# Designing a minibinder for a Deinococcus PadR protein

The target was a Deinococcus protein containing the N-terminal domain of a PadR transcription regulator.

Target sequence: MARVPHTSPHTRAVLAALLAAYPAHRYGYDLSKQTELKSGTLYPILQRLHEQGYLVAEWEASPHAGKPPRHIYRLTEDGLRLAREQRGENQRLRLKGALA

The site combined a helical surface, including target Y29, S39, Y43, P44 and Q47, with strands bearing target W59, R70, H71 and Y73 and a loop around target P69.

The starting binder was a helical protein of 87 residues: PSEEELEEEYRDEIEAFLEEMELDLDVDEFARVMSRAMLLAADGDYAEAFELLEDLMEDEDEEDRDQFAGNAFFLIARLRRRRRRRQ

Predicted structure:
């Protein structure tokens, strides 16, 4: 059986932010602000998720007025399933803790 | 591999990226920074790698520096994955 990728708390935060925006795209800078993750933590997570097929990274052209193009990010169908699974696990844990 | 070897191996891809970004950066300087960032990333030193990439855009605001560094990091990751497959 293929091993399911282990997700860190930082990775789960990124997935949650992308899930909350779905089907809309998010800029990397906006994800950084939303998750409070620095570039050196955020972008390796985004790149790994992209490499594994969990998100799409596309270029959004900027005006040529000295501004670089921006990557926009959105969950793939596989990424959507992963993100929902992570959210569902938290929901199951809360229900399990509810005794009433 | 050394910075010089990575620079030579990936020069065309680095030049193509710079052209696509339409940036007015010195190609030789950018290639050296990219090669060094690639070695840092391979060692897991991401904070230092991003500092180098962001410093190339030191005259820009934080958002533009961040997005440039992210763009450059995705190229670095792609080149490293391609290198691993060839070995």
């Amino acid at each position: 059986m293929a091993r399911v990728p282990h997700t860190s708390p930082h990775t789960r935060a990124v997935l949650a932010a992308l899930l909350a925006a779905y089907p809309a795209h998010r800029y990397g800078y906006d994800l950084s602000k939303q998750t409070e993750l620095k570039s050196g933590t955020l972008y390796p997570i985004l790149q790994r998720l992209h490499e594994q097929g969990y998100l799409v990274a596309e270029w959004e052209a900027s005006p040529h007025a000295g501004k670089p193009p921006r990557h926009i990010y959105r969950l793939t169908e596989d990424g959507l399933r992963l993100a929902r699974e992570q959210r569902g696990e938290n929901q199951r844990l809360r229900l399990k803790g509810a005794l009433a | 591999p050394s910075e010089e070897e990575l620079e030579e191996e990936y020069r065309d891809e680095i030049e193509a990226f710079l052209e696509e970004m339409e940036l007015d950066l010195d190609v030789d300087e950018f290639a050296r920074v990219m090669s060094r960032a690639m070695l840092l990333a391979a060692d897991g030193d991401y904070a230092e790698a991003f500092e180098l990439l962001e410093d190339l855009m030191e005259d820009e605001d934080e958002e533009d520096r961040d997005q440039f560094a992210g763009n450059a990091f995705f190229l670095i990751a792609r080149l490293r994955r391609r290198r691993r497959r060839r070995q």

All structures and binding effects described here were computed, and however plausible, none was measured. Each mutant carried two binder mutations and was compared with the template, the best design so far. Only improvements were carried forward. Residues below belong to the binder unless assigned to the target.

## E to Q at position 60, E to I at position 63

E60 lay in a loop without lasting target contact, while E63 in helix 4 touched target Y29 and formed a salt bridge with target R70. The binder with Q60 and I63 was predicted to fall far short of the template. No reliable pose emerged, though losing the charge pair was a plausible cause.

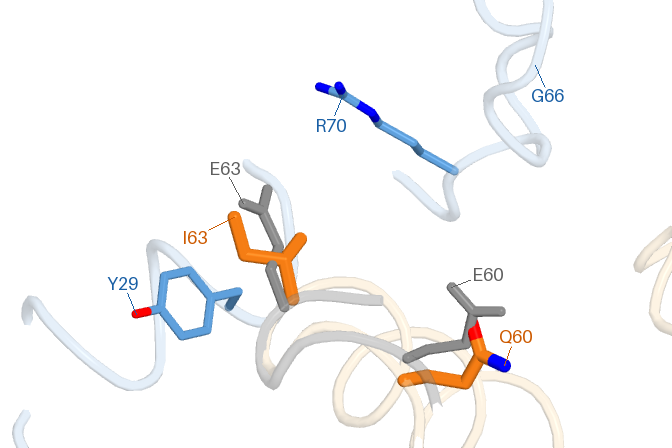
E to Q at position 60 and E to I at position 63 near target Y29 and R70, with old side chains gray, new ones orange and target residues blue. Dashes in these pictures mark polar contacts in a single prediction; only those that persist from model to model count as bonds in the text.

## D to P at position 66, F to V at position 73

In helix 4, D66 hydrogen-bonded to target S39 and Y43, and F73 rested against target Y43, P44 and Q47. What proline and valine did to predicted binding was weaken it sharply. The mutant could not be placed confidently. Proline may have disrupted the helix, and valine offered less packing surface.

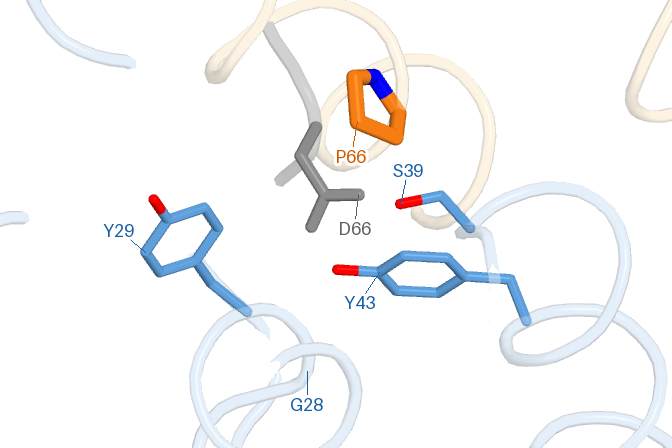
D to P at position 66, near target Y29, S39 and Y43.

## F to L at position 73, F to V at position 74

Beside F73 and its patch around target Y43, F74 nestled among target L46, Q47, H50, H71 and Y73. As for replacing both rings, modelled binding was much looser. The pose was uncertain, but smaller aliphatic groups probably could not cover the same surface.

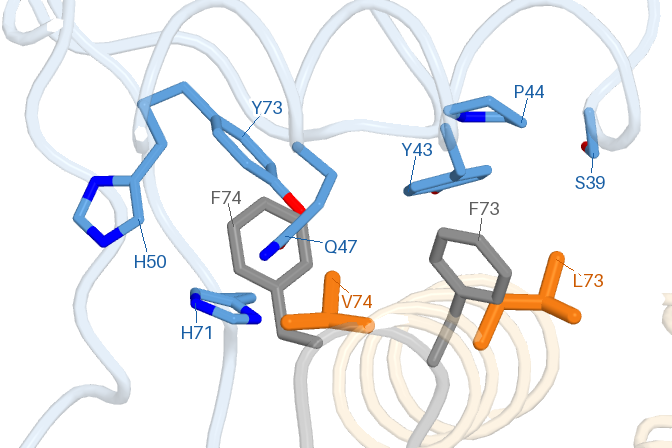
F to L at position 73 and F to V at position 74, near target Y43, Q47 and H71.

## E to R at position 20, N to A at position 71

E20 in helix 1 grazed target W59. N71 in helix 4 touched the same ring and hydrogen-bonded to target H71 and the backbone of target P69. The variant with R20 and A71 was predicted to gain greatly in affinity, and became the template.

R20 now lay against target W59, A71 fitted against target W59 and H71, and D64 gained a salt bridge to target R70. Snug packing may have outweighed the lost hydrogen bonds, since polar groups must shed water to bind. Neither mutation could be credited alone.

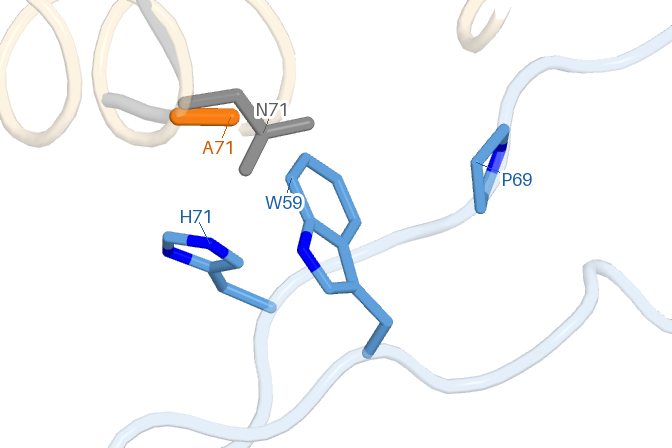
N to A at position 71, near target W59, P69 and H71.

## F to M at position 50, D to M at position 66

F50 in helix 3 covered target S39, G40 and Y43, while D66 hydrogen-bonded to target Y29, S39 and Y43. Taken together, the two methionines appeared to favor binding in the prediction, and this mutant became the template. M50 kept the same partners, and M66 lay across target Y29, S32, S39 and Y43. A flexible nonpolar chain probably suited those tyrosines better than a carboxylate.

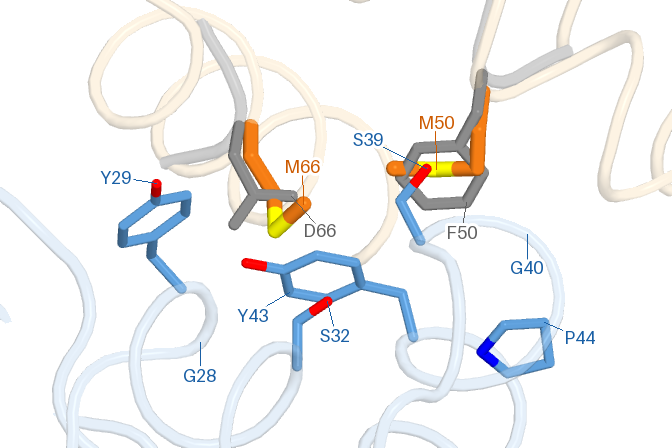
F to M at position 50 and D to M at position 66, near target Y29, S39 and Y43.

## E to N at position 54, M to T at position 66

E54 in helix 3 hydrogen-bonded to target S39, and M66 spanned target Y29 and Y43. The binder with N54 and T66 was predicted to underperform the template. N54 kept its bond, but T66 reached only target Y43, and neighboring Q67 lost its hydrogen bonds to the target backbone. Threonine was probably too short.

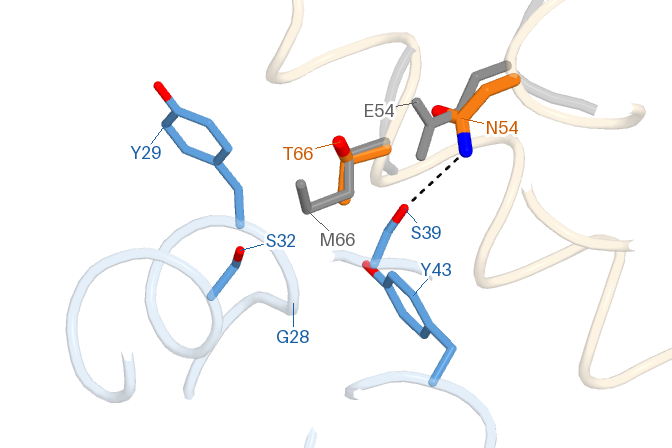
E to N at position 54 and M to T at position 66, near target Y29, S39 and Y43.

## R to M at position 20, F to S at position 74

R20 leaned on target W59, and F74 reached from the target's helix to its strands. The computed effect of methionine and serine here was to weaken binding. M20 still met target W59, whereas S74 only brushed target Q47 and H71, making the missing ring the likelier cause.

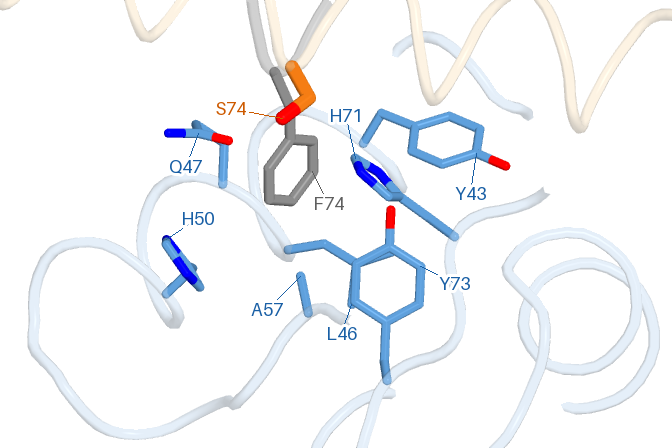
F to S at position 74, near target Q47, H50 and H71.

## L to A at position 56, Q to D at position 67

L56 in helix 3 had no regular target partner. Q67 in helix 4 hydrogen-bonded to the backbone of target G28 and Y29. With A56 and D67, modelled binding was about as tight as the template's. D67 kept the bond to target Y29 and paired with target R70, but D64 lost its own bridge there, suggesting an even trade.

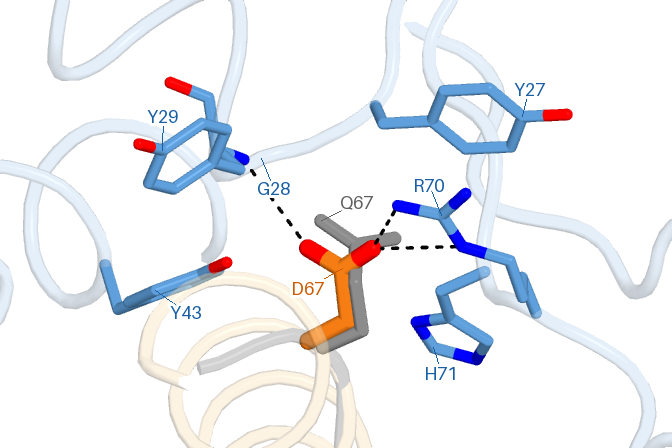
Q to D at position 67, near target G28, Y29 and R70.

## M to N at position 21, Q to L at position 67

M21 in helix 1 touched target W59, P68 and P69, while Q67 held the target backbone. The variant with N21 and L67 was expected to lose much of its affinity. N21 retained only target P69, and L67 touched target R70 but could not make the hydrogen bonds. Each position seemingly lost the chemistry its surroundings suited.

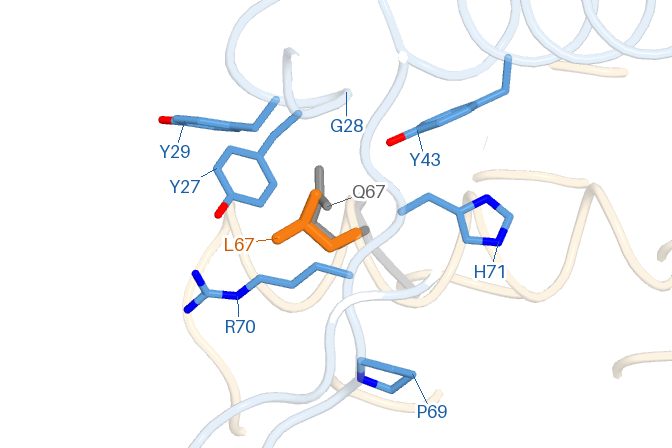
Q to L at position 67, near target G28, Y29 and R70.

## Q to N at position 67, F to W at position 74

Q67 bonded to target G28 and Y29, and F74 occupied the patch around target H50. As a pair, asparagine and tryptophan appeared to disfavor modelled binding strongly. The shorter N67 lost target G28. W74 kept all the old partners, but F73 lost target Q47. Crowding was possible, though these modest changes did not fully explain the drop.

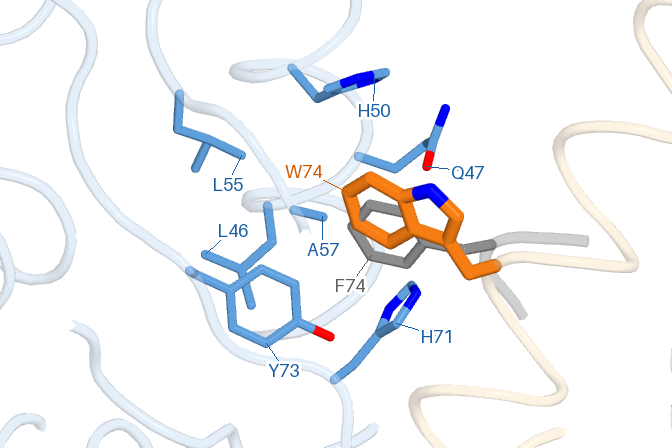
F to W at position 74, near target L46, H50 and Y73.

## M to L at position 66, A to E at position 77

M66 contacted target Y29, S32, S39 and Y43, and A77, further along helix 4, touched target Q47. The binder with L66 and E77 was predicted to roughly match the template. L66 still reached both tyrosines and E77 still met target Q47, so leucine seemed an adequate substitute for methionine.

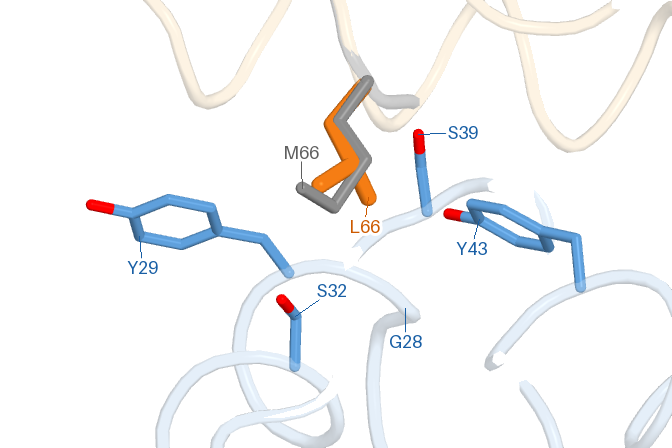
M to L at position 66, near target Y29, S39 and Y43.

## E to P at position 54, F to V at position 73

E54 bonded to target S39, and F73 covered target Y43, P44 and Q47. What P54 and V73 did to computed binding was weaken it greatly. The hydrogen bond vanished, and V73 missed target P44. Both reduced packing and a proline distorting helix 3 may have contributed.

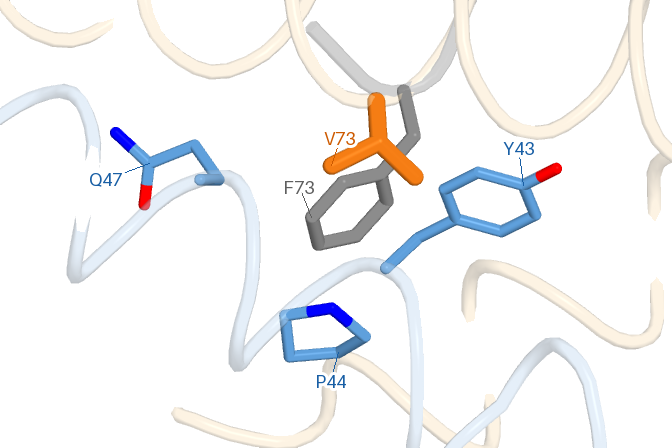
F to V at position 73, near target Y43, P44 and Q47.

## M to D at position 66, A to N at position 71

M66 lay against target Y29 and Y43, and A71 against target W59 and H71. With both starting residues restored, the mutant was predicted to bind far more loosely. D66 and N71 formed hydrogen bonds again, while Q67 lost its own. The new bonds apparently did not repay the cost of burying polar groups.

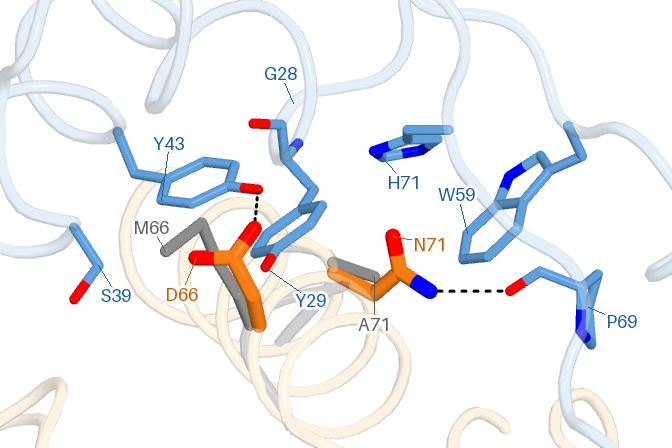
M to D at position 66 and A to N at position 71, near target Y29, Y43, W59 and H71.

## G to V at position 70, F to E at position 73

G70 in helix 4 skimmed target Y43, on which F73 also rested. The variant with V70 and E73 was predicted to suffer a large loss of affinity. No dependable pose was found. Valine may have needed more room, and glutamate put a charge where a hydrophobic ring had been.

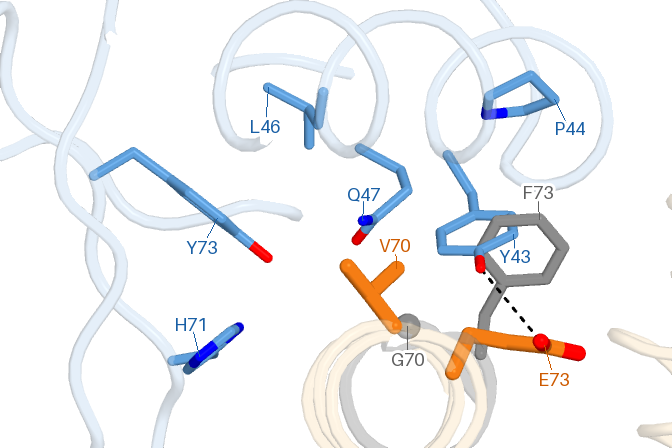
G to V at position 70 and F to E at position 73, near target Y43, P44 and Y73.

## M to Y at position 50, G to V at position 70

M50 sat on target S39, G40 and Y43, with G70 just touching the last. Taken together, tyrosine and valine appeared highly unfavorable to computed binding. Again the pose was unresolved, though added bulk could have held the binder away from the target.

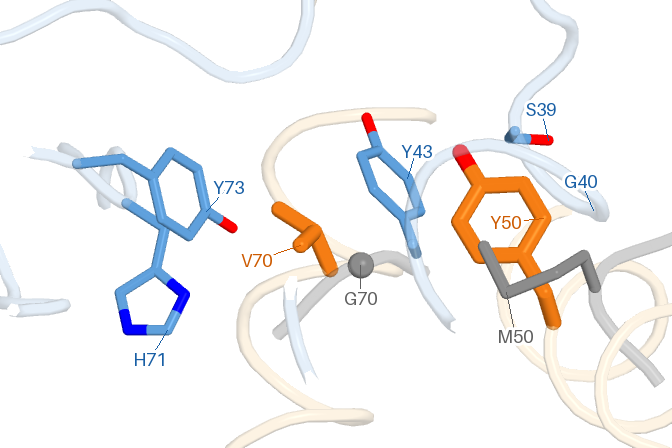
M to Y at position 50 and G to V at position 70, near target S39, G40 and Y43.

## F to D at position 74, R to Q at position 84

F74 covered the patch around target H50 and H71, and R84, late in helix 4, formed a salt bridge with target E51. The binder with D74 and Q84 underperformed the template in the prediction. D74 touched only target H71, and Q84 had no lasting partner. Lost packing and lost charge pairing could both have mattered.

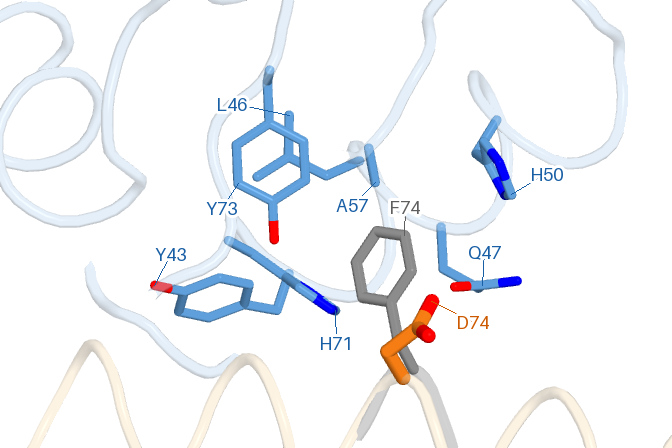
F to D at position 74, near target L46, H50 and H71.

## M to L at position 21, M to D at position 50

M21 touched target W59, P68 and P69, and M50 covered target S39, G40 and Y43. The predicted effect of leucine and aspartate was to weaken binding severely. L21 kept its partners, but D50 left target Y43, touching target K38 and hydrogen-bonding to the backbone of target G40. Lost nonpolar packing at position 50 seemed the likelier cause.

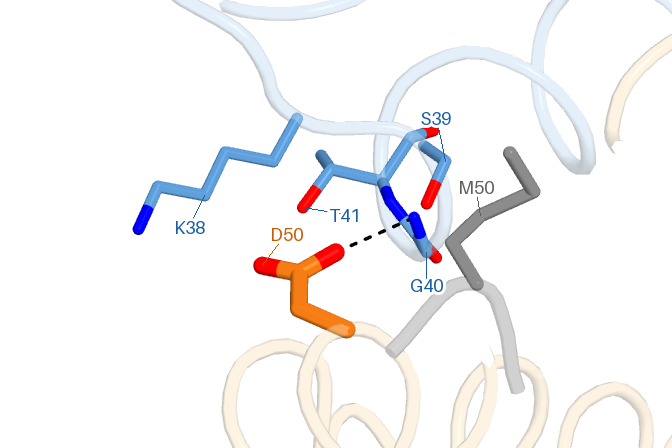
M to D at position 50 near target K38, S39 and G40, with the old binder laid onto the new pose.

## G to M at position 70, F to L at position 73

G70 scarcely met target Y43, while F73 spanned target Y43, P44 and Q47. As for M70 and L73, they made modelled binding far looser. M70 reached target Y43 and Y73, but L73 kept only target Y43, and M66 lost that ring. The larger residue at position 70 may have displaced existing contacts.

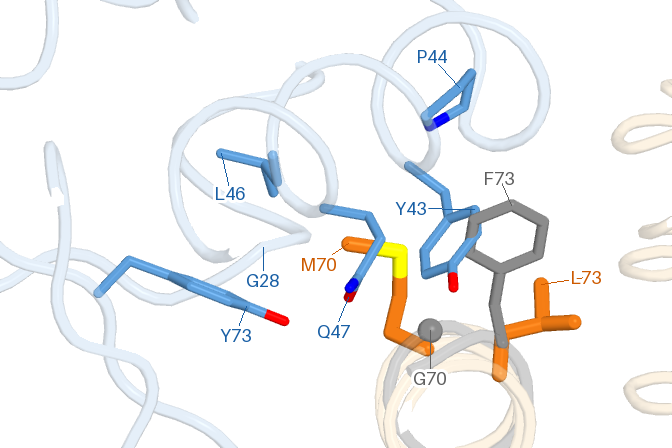
G to M at position 70 and F to L at position 73, near target Y43, P44 and Y73.

## D to R at position 43, A to M at position 77

D43 in helix 2 made no persistent target contact, and A77 touched target Q47. The variant with R43 and M77 was expected to keep about the template's affinity. Neither position changed partners, suggesting that both tolerated substitution.

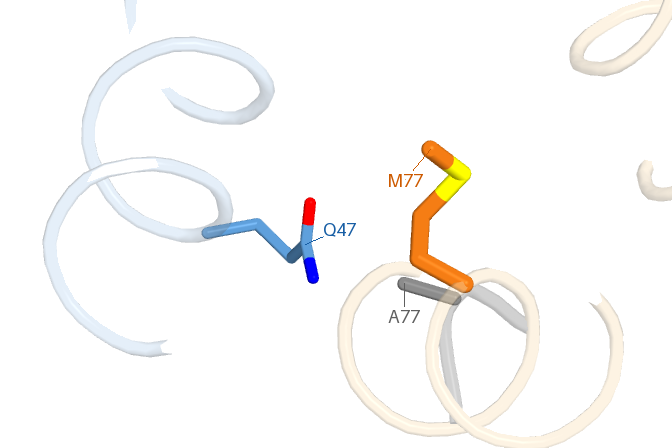
A to M at position 77, beside target Q47.

## The final design and what the target wanted

The best design carried E to R at position 20, F to M at position 50, D to M at position 66 and N to A at position 71. Its interface was modelled confidently, and it was predicted to bind far better than the starting binder.

Final sequence: PSEEELEEEYRDEIEAFLERMELDLDVDEFARVMSRAMLLAADGDYAEAMELLEDLMEDEDEEDRMQFAGAAFFLIARLRRRRRRRQ

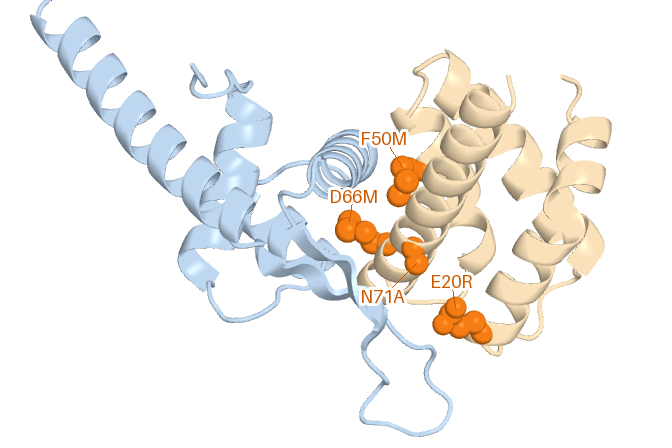
The final complex, with the target pale blue, the binder pale orange and side chains that differ from the start as orange spheres.

Because mutations came in pairs, preferences at single positions remained inferences. The predictions favored an interface carried by helix 4, with phenylalanines at positions 73 and 74 covering the surface from target Y43 to target H71. They favored methionine or leucine at position 66 against target Y29 and Y43, glycine at 70, alanine at 71, and glutamine or aspartate at 67 to bond to the target backbone.

Around this core, they favored methionine at position 50, and arginine at 20 with methionine at 21 against target W59. Acidic residues at 63 and 64 complemented target R70 and K67, and arginines at 81 and 84 complemented target E51. Positions 43, 56 and 77 seemed tolerant.

The predictions argued against replacing either phenylalanine, adding bulk at position 70, placing short polar side chains at 21, 50 or 66, and putting proline in the contacting helices.